# Minibinder substitutions against a Leptolyngbyaceae sensor histidine kinase

The target is a sensor histidine kinase from Leptolyngbyaceae, possibly one domain of it.

Target sequence: MSQQCAPLPLSSPSLEEVETADLRNQLKSQQKLVTAIERRVGRSLTSIQTYLTQLNQAVHDSSEWQINIASMAAELQQLGDLLADATLLQKIEAGKVTVQLEALDLHLLLDCVSRHLLAPKAETPRLICKFPAVLPPVIADRDLLEEVLTDLLGRSLKCSDPDVTTILEVNQLESQITISITAQRFVSLGERDFAPEIALCCKRVEVQNGAVTCQMLLDGSTIVAVTLPIAD

Starting binder: SRERLRRRLYERLIERLRERGQDAAADAVQEIMEGRATVEEVAERFRRDPPDPDSIRYRFYLLILMYVAAVQGDLDLAERLFDEASR

Co-folded model of the target and the binder:
Amino acid sequence: MSQQCAPLPLSSPSLEEVETADLRNQLKSQQKLVTAIERRVGRSLTSIQTYLTQLNQAVHDSSEWQINIASMAAELQQLGDLLADATLLQKIEAGKVTVQLEALDLHLLLDCVSRHLLAPKAETPRLICKFPAVLPPVIADRDLLEEVLTDLLGRSLKCSDPDVTTILEVNQLESQITISITAQRFVSLGERDFAPEIALCCKRVEVQNGAVTCQMLLDGSTIVAVTLPIAD
Amino acid sequence: SRERLRRRLYERLIERLRERGQDAAADAVQEIMEGRATVEEVAERFRRDPPDPDSIRYRFYLLILMYVAAVQGDLDLAERLFDEASR
Repeated sequence: MSQQCAPLPLSSPSLEEVETADLRNQLKSQQKLVTAIERRVGRSLTSIQTYLTQLNQAVHDSSEWQINIASMAAELQQLGDLLADATLLQKIEAGKVTVQLEALDLHLLLDCVSRHLLAPKAETPRLICKFPAVLPPVIADRDLLEEVLTDLLGRSLKCSDPDVTTILEVNQLESQITISITAQRFVSLGERDFAPEIALCCKRVEVQNGAVTCQMLLDGSTIVAVTLPIAD
Repeated sequence: SRERLRRRLYERLIERLRERGQDAAADAVQEIMEGRATVEEVAERFRRDPPDPDSIRYRFYLLILMYVAAVQGDLDLAERLFDEASR
């Protein structure tokens, strides 16, 4: 007696069905990132218009001139950084730049990142780092990972109230390391919808064979967790 | 003086652009700083042969030129470049 294979394709999609669903998800994710970048460009243009209008007013105050010029430079720097990050990601996805995976010492990397972020200000929110006694190396691209961590920590410190502590915790589970950043906020209060820098961080971790998760806690704070493979 | 401040602004801008791999824009600002091209001449060059086909990146280059025009005190040119970048 032969039994026809039960119609259970619902639990085991074909390889072609998996590839098609993955392409749709990639397209949705790419469209969200493009939309977020376009919104950021629009906000920057509005700010630059304001500064340009102030320069055009008949004011011969050298101090006002310098403030408006510096403000425009800051907006352009932020746009330039965003576009450079997006360009590098696009080149990696197109195969024009190869991710340089290597074994990295997280203690050295995080010490470097935290010194860069904390040195300039006495009123910067405090950062507490928690490491296990022994940490194996992670497999990642040094420059990409350093930028992801600098961006995530920098945003948490910038967007959180000065008296609220950001906690960075490193844990190992089996063949993966998770870097968890718990902070009051990772986006400015005016950016309720989406910050393209966060989406770019997620994609930069994914091209290194990692994952990023984001979870809001009951007290309203947020955990952003970066998971990366350990050197085998 | 305003001239010393202007030179520092160019140098800082060039440094930032090169740090992020935006060498076409950095080279253009370098040419302008050294007097080998005007902002208008560089803008025309970018219109004719955009250094990057992505329209958002091209707008960014126009905004860089707008900033340089503003630093030079040519606010009419700065506004024209801003309007062009905003389309």

All structures and binding effects described here are computed predictions, not experimental results.

## L9N/I56N/R57L

Binder L9, in helix 1, rests on target W65 and I69. In helix 4, I56 and R57 both lean on target L83, and R57 hydrogen-bonds to target T87.

The mutant is a better predicted binder than the start and becomes the template, the best design so far, on which further substitutions are made. L57 keeps the L83 contact without the hydrogen bond, N9 only grazes its old partners, and binder N56 has no steady contact. Binder R20 gains target G80. Leucine plausibly suits the nonpolar L83, but no substitution can be credited alone.

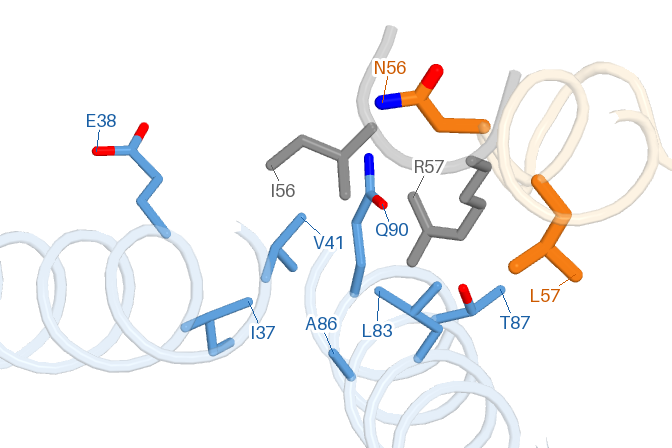
R57L and I56N near target E38, L83 and T87, with old side chains gray, new ones orange and target residues blue. In every panel, a dashed line is a polar contact in that particular model; the description keeps to bonds found in a majority of the models.

## L57G/F82Y

Binder L57 covers target L83, while F82, in helix 5, lies against target L45, I48, Q49 and L52.

This pair gives a far poorer predicted binder, and the template stays. The mutant cannot be placed reliably on the target, so its contacts are unknown. Glycine removes a packing side chain and can loosen a helix, while tyrosine may push a hydroxyl into a mostly nonpolar patch.

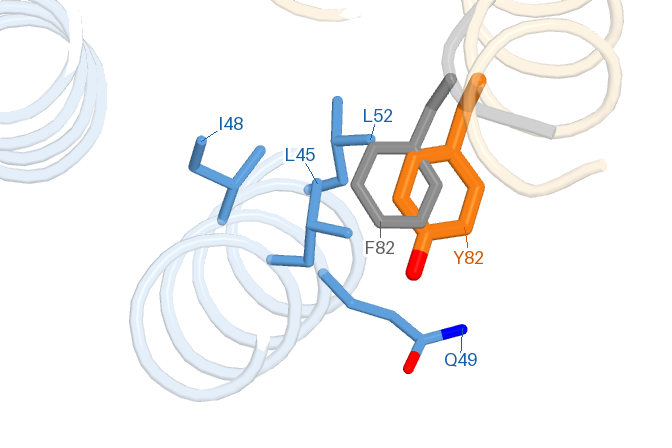
F82Y laid onto the template's pose, beside target L45, I48, Q49 and L52.

## Q22F/F82M

Binder Q22, in a loop, only brushes target G80 and A84. F82 occupies the patch formed by target L45, I48, Q49 and L52.

The result is a better predicted binder and the new template. F22 settles onto G80 and A84, whose small size probably leaves room for a ring, and the flexible M82 keeps all of phenylalanine's partners. Binder R20 trades its G80 contact for a salt bridge to target D85, binder N56 hydrogen-bonds to target E38, and binder L5 loosens from target Q66. Either substitution could account for the gain.

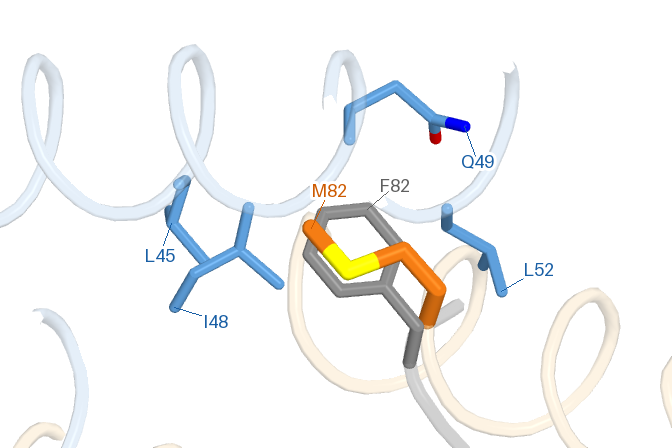
F82M among target L45, I48, Q49 and L52.

## R59Y/L75I/E79L

Binder R59, in helix 4, lies on target L45. In helix 5, L75 touches target N56, and E79 hydrogen-bonds to that asparagine while resting on target L52.

Together these make a much poorer predicted binder and are dropped. Y59 finds no steady partner, I75 still meets target N56, and binder L79 keeps only L52. Binder F60 loses target L76, and the hydrogen bond to target E38 disappears. Weaker packing along helix 4 may be responsible.

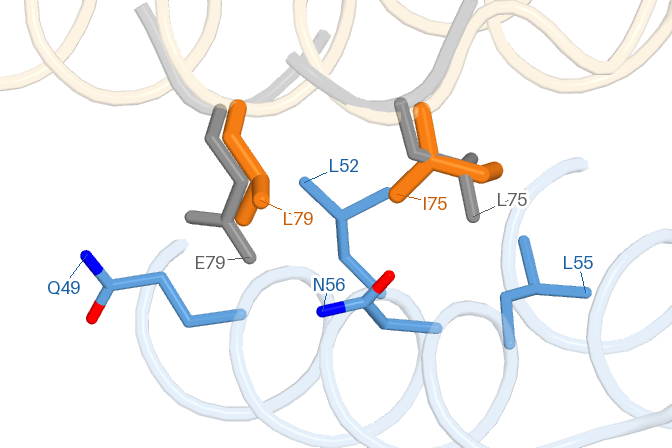
E79L and L75I facing target Q49, L52, L55 and N56.

## L57S/E79V

Binder L57 sits against target L83, and E79 engages target L52 and N56.

Again the mutant is a far poorer predicted binder than the template, which is kept. S57 hardly reaches L83, V79 retains only L52, and the links to target D85 and E38 are lost. Alongside L57G, this suggests that position 57 needs enough side chain to cover L83, though neither substitution appears alone.

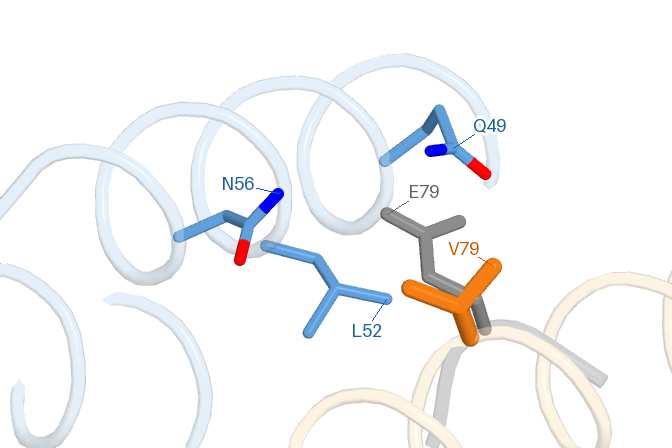
E79V next to target Q49, L52 and N56.

## L5M/R20Y/R59M

In helix 1, binder L5 skims target Q66, while R20 lies on target D81 and A84 and forms salt bridges with D81 and D85. Binder R59 contacts target L45.

A far poorer predicted binder results, so none is retained. M5 has no steady contact, and M59 shifts to target V41 and L79. Y20 lies over target G80, D81 and A84, hydrogen-bonding to D81 and the Q77 backbone. Binder F22 loses G80, and the E38 bond goes. The neutral tyrosine probably cannot replace a charge beside the aspartates.

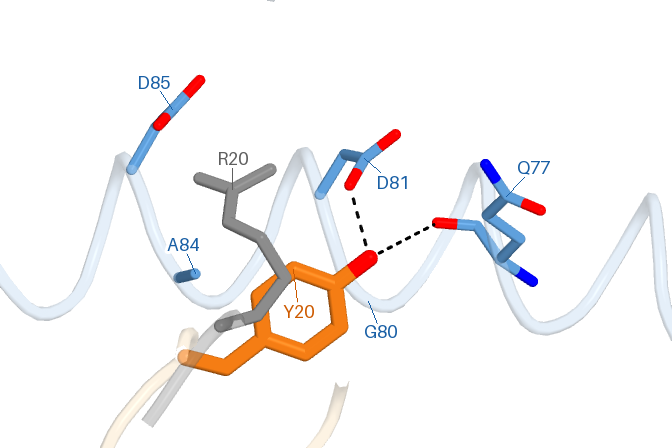
R20Y with target Q77, G80, D81, A84 and D85.

## R20L/R59I/E79I

Binder R20 pairs with target D81 and D85, R59 rests on target L45, and E79 meets target L52 and N56.

The template stands, as this is a much poorer predicted binder. L20 touches target G80 and A84 without salt bridges, I59 has no steady contact, and I79 keeps only L52. Binder F60 loses target L76, and the E38 bond breaks. New links from binder D54 to target Q90 and K96 do not compensate. Losing either arginine is a plausible cause.

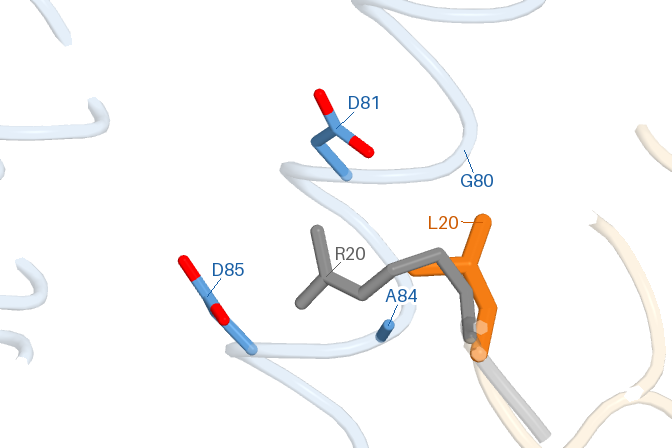
R20L beside target G80, D81, A84 and D85.

## R2Q/E79G

Binder R2, at the start of helix 1, grazes target H60 and D61 in a loop. E79 rests on target L52 and hydrogen-bonds to target N56.

The mutant is about as good a predicted binder as the template and is not adopted. Q2 settles against D61, G79 scarcely touches L52, and the bonds to target N56 and E38 both vanish. Those bonds thus seem dispensable, which points toward the accompanying substitutions in the earlier E79 mutants.

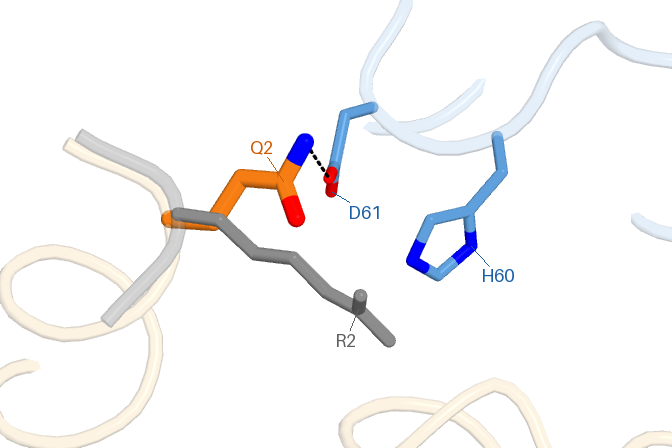
R2Q near target H60 and D61.

## L5Y/V71L

Binder L5 makes glancing contact with target Q66, and V71, in helix 4, leans on target I69.

Predicted binding is essentially unchanged, as is the template. Y5 lies on target W65 and Q66, and L71 keeps I69. Binder R20 adds a hydrogen bond to the target D81 backbone, and binder I64 closes on target L76. The contacts do not explain why these additions bring no gain.

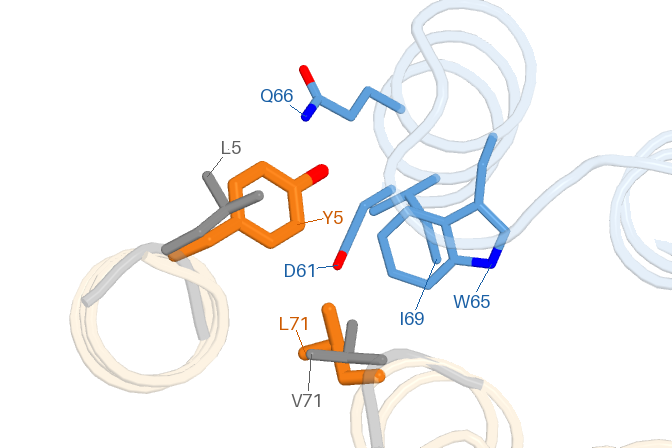
L5Y and V71L beside target D61, W65, Q66 and I69.

## F22W/E79D

Binder F22 covers target G80 and A84, while E79 reaches target L52 and N56.

This mutant is a poorer predicted binder and is set aside. W22 extends to target L83, and the shorter D79 keeps L52 but misses target N56. The links to target D85 and E38 are also lost. Since glycine is tolerated at 79, the bulky tryptophan may be disturbing its neighbors, although aspartate could carry its own cost.

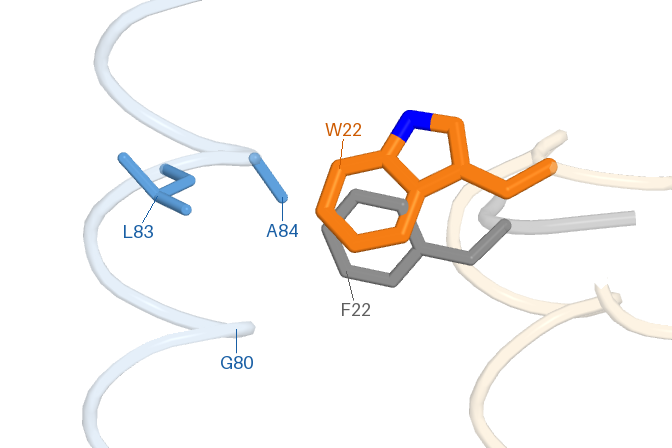
F22W over target G80, L83 and A84.

## R2I/L5A

Binder R2 lightly touches target H60 and D61, as L5 does target Q66.

Neither a better nor a poorer predicted binder emerges, and the template remains. I2 brushes D61, and A5 has no steady contact. The start of helix 1 appears to contribute little.

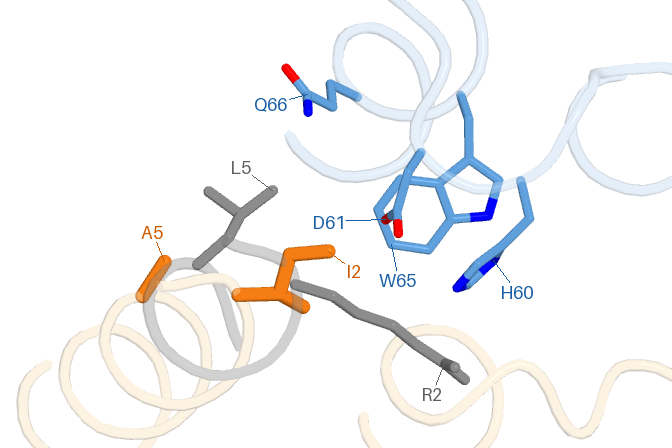
R2I and L5A near target H60, D61, W65 and Q66.

## F22Y/V71A

Binder F22 lies across target G80 and A84, and V71 contacts target I69.

The mutant is a comparable predicted binder and is not carried forward. Y22 keeps both partners and hydrogen-bonds to their backbone, while A71 only skims target W65 and I69. Both positions may be tolerant, or a gain at one may offset a loss at the other.

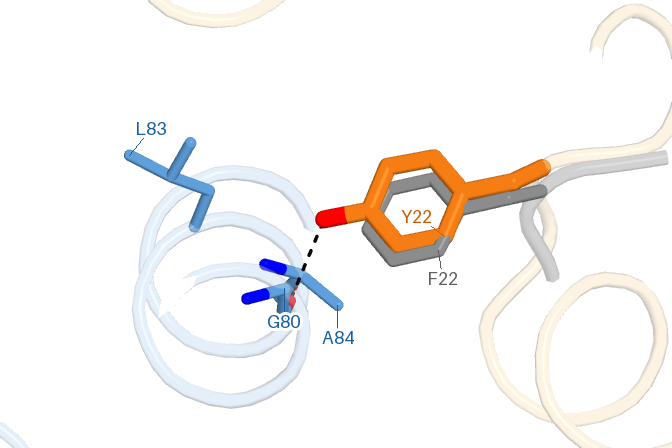
F22Y against target G80, L83 and A84.

## F60V/E79S

Binder F60, in helix 4, spans target L76, L79, G80 and L83. Binder E79 engages target L52 and N56.

These substitutions yield a far poorer predicted binder and are discarded. V60 reaches only G80 and L83, and S79 grazes its former partners. Binder R2 gains target H60, but R20 loses target A84 and the E38 bond goes. Given that E79G is tolerated, the likelier cause is valine leaving target L76 and L79 uncovered.

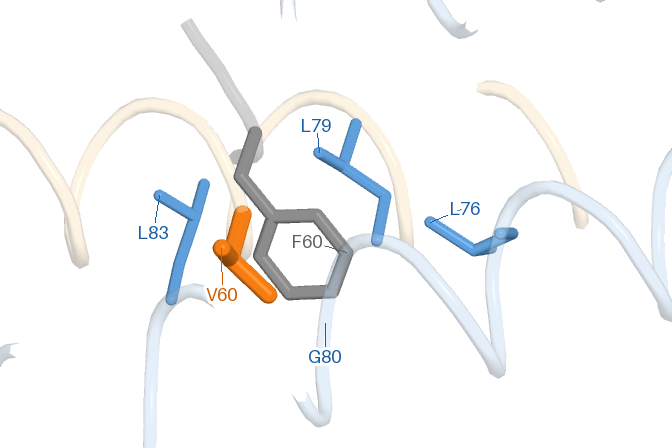
F60V among target L76, L79, G80 and L83.

## R20Y/L75I

Binder R20 forms salt bridges with target D81 and D85, and L75 rests on target N56.

Compared with the template, which is kept, this is a much poorer predicted binder. Y20 again hydrogen-bonds to target D81 and the Q77 backbone and covers G80, which binder F22 loses. I75 adds target L55, and the E38 bond is absent. The missing charge is a likely cause, but L75I also appears in an earlier poor mutant, and its branched side chain is less suited to a helix.

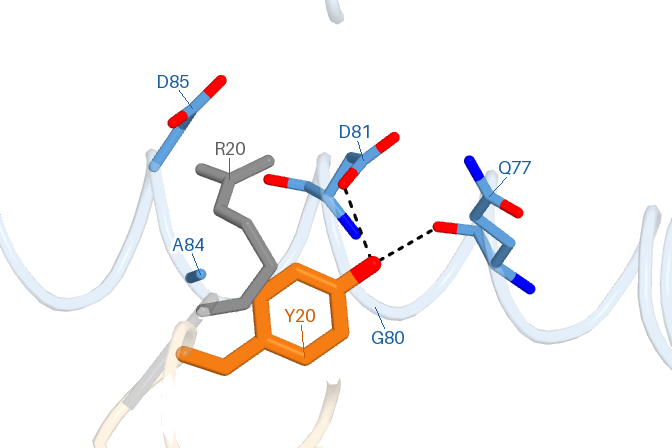
R20Y beside target Q77, G80, D81, A84 and D85.

## I64M/A70P

Both positions lie in binder helix 4. I64 just reaches target L76, and A70 sits lightly against target L55, W65, I69 and M72.

The outcome is a far poorer predicted binder, leaving the template in place. No dependable complex is obtained. Proline lacks a backbone NH and probably distorts this central binding helix, while the effect of I64M cannot be separated.

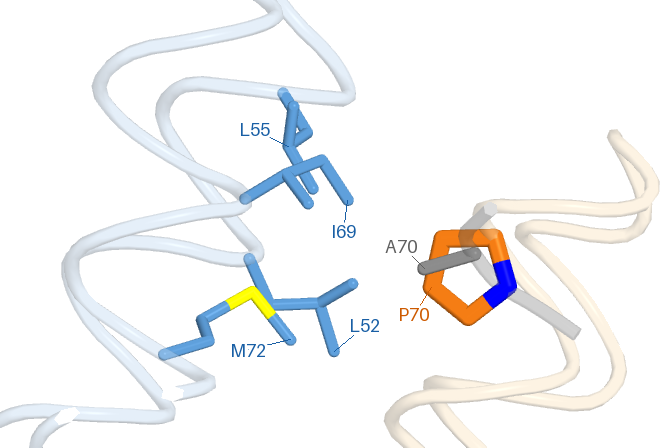
A70P near target L52, L55, I69 and M72.

## R20K/E79F

Binder R20 touches target A84 and pairs with D81 and D85. E79 lies on target L52 and hydrogen-bonds to target N56.

As a predicted binder the mutant is level with the template and does not replace it. K20 keeps A84 and the D81 salt bridge but not the one to D85. F79 lies against target L52 and N56, and the E38 bond is lost. Because every mutant with an uncharged residue at 20 fares badly, a positive charge near D81 seems to be what matters there.

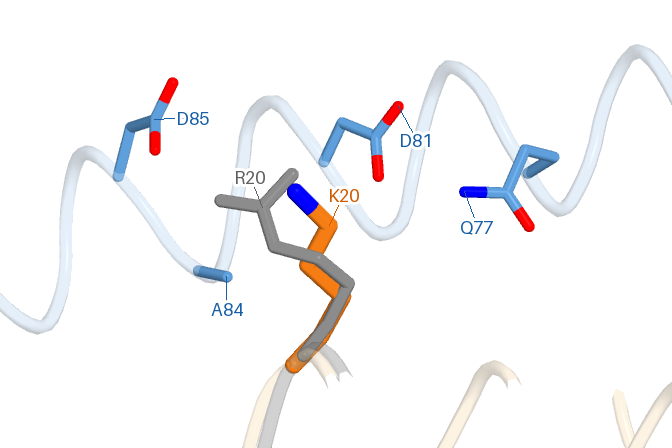
R20K with target Q77, D81, A84 and D85.

## L9N/Q22F/I56N/R57L/F82M

The best design carries these substitutions. It is a far better predicted binder than the start, with a confidently modelled interface.

Final binder: SRERLRRRNYERLIERLRERGFDAAADAVQEIMEGRATVEEVAERFRRDPPDPDSNLYRFYLLILMYVAAVQGDLDLAERLMDEASR

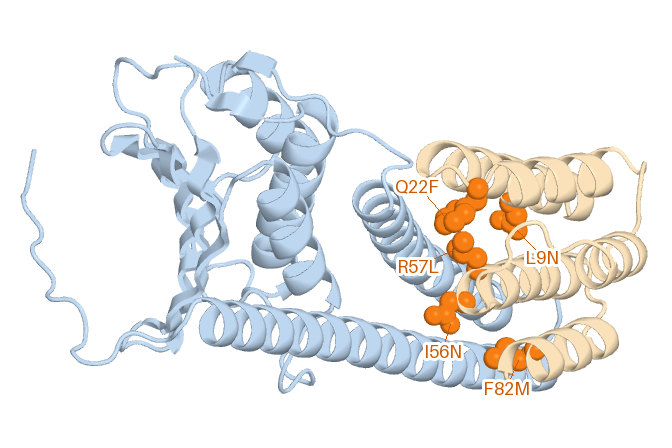
The whole final complex, with the target pale blue, the binder pale orange and side chains that differ from the start as orange spheres.

## What the predictions favor

The predictions favor an unbroken binder helix 4 presenting large nonpolar side chains: L57 on target L83, and F60 across target L76, L79, G80 and L83. Binder L63, M66 and Y67 extend this surface over target L45, L52, I69, M72, A73 and L76, though they are never varied. Binder position 82 suits methionine or phenylalanine against target L45, I48, Q49 and L52. Position 20 favors arginine or lysine beside target D81, and position 22 phenylalanine or tyrosine over target G80 and A84. Binder R59 and L75 are best kept, since every mutant changing them is a much poorer predicted binder.

Binder positions 2, 5, 71 and 79 look more permissive, and the hydrogen bonds to target E38 and N56 appear optional. The changes to avoid in the binder are small residues at 57 or 60, an uncharged residue at 20 and proline within helix 4, with tryptophan at 22 and tyrosine at 82 also suspect. Every mutant combines substitutions, so these preferences remain inferences.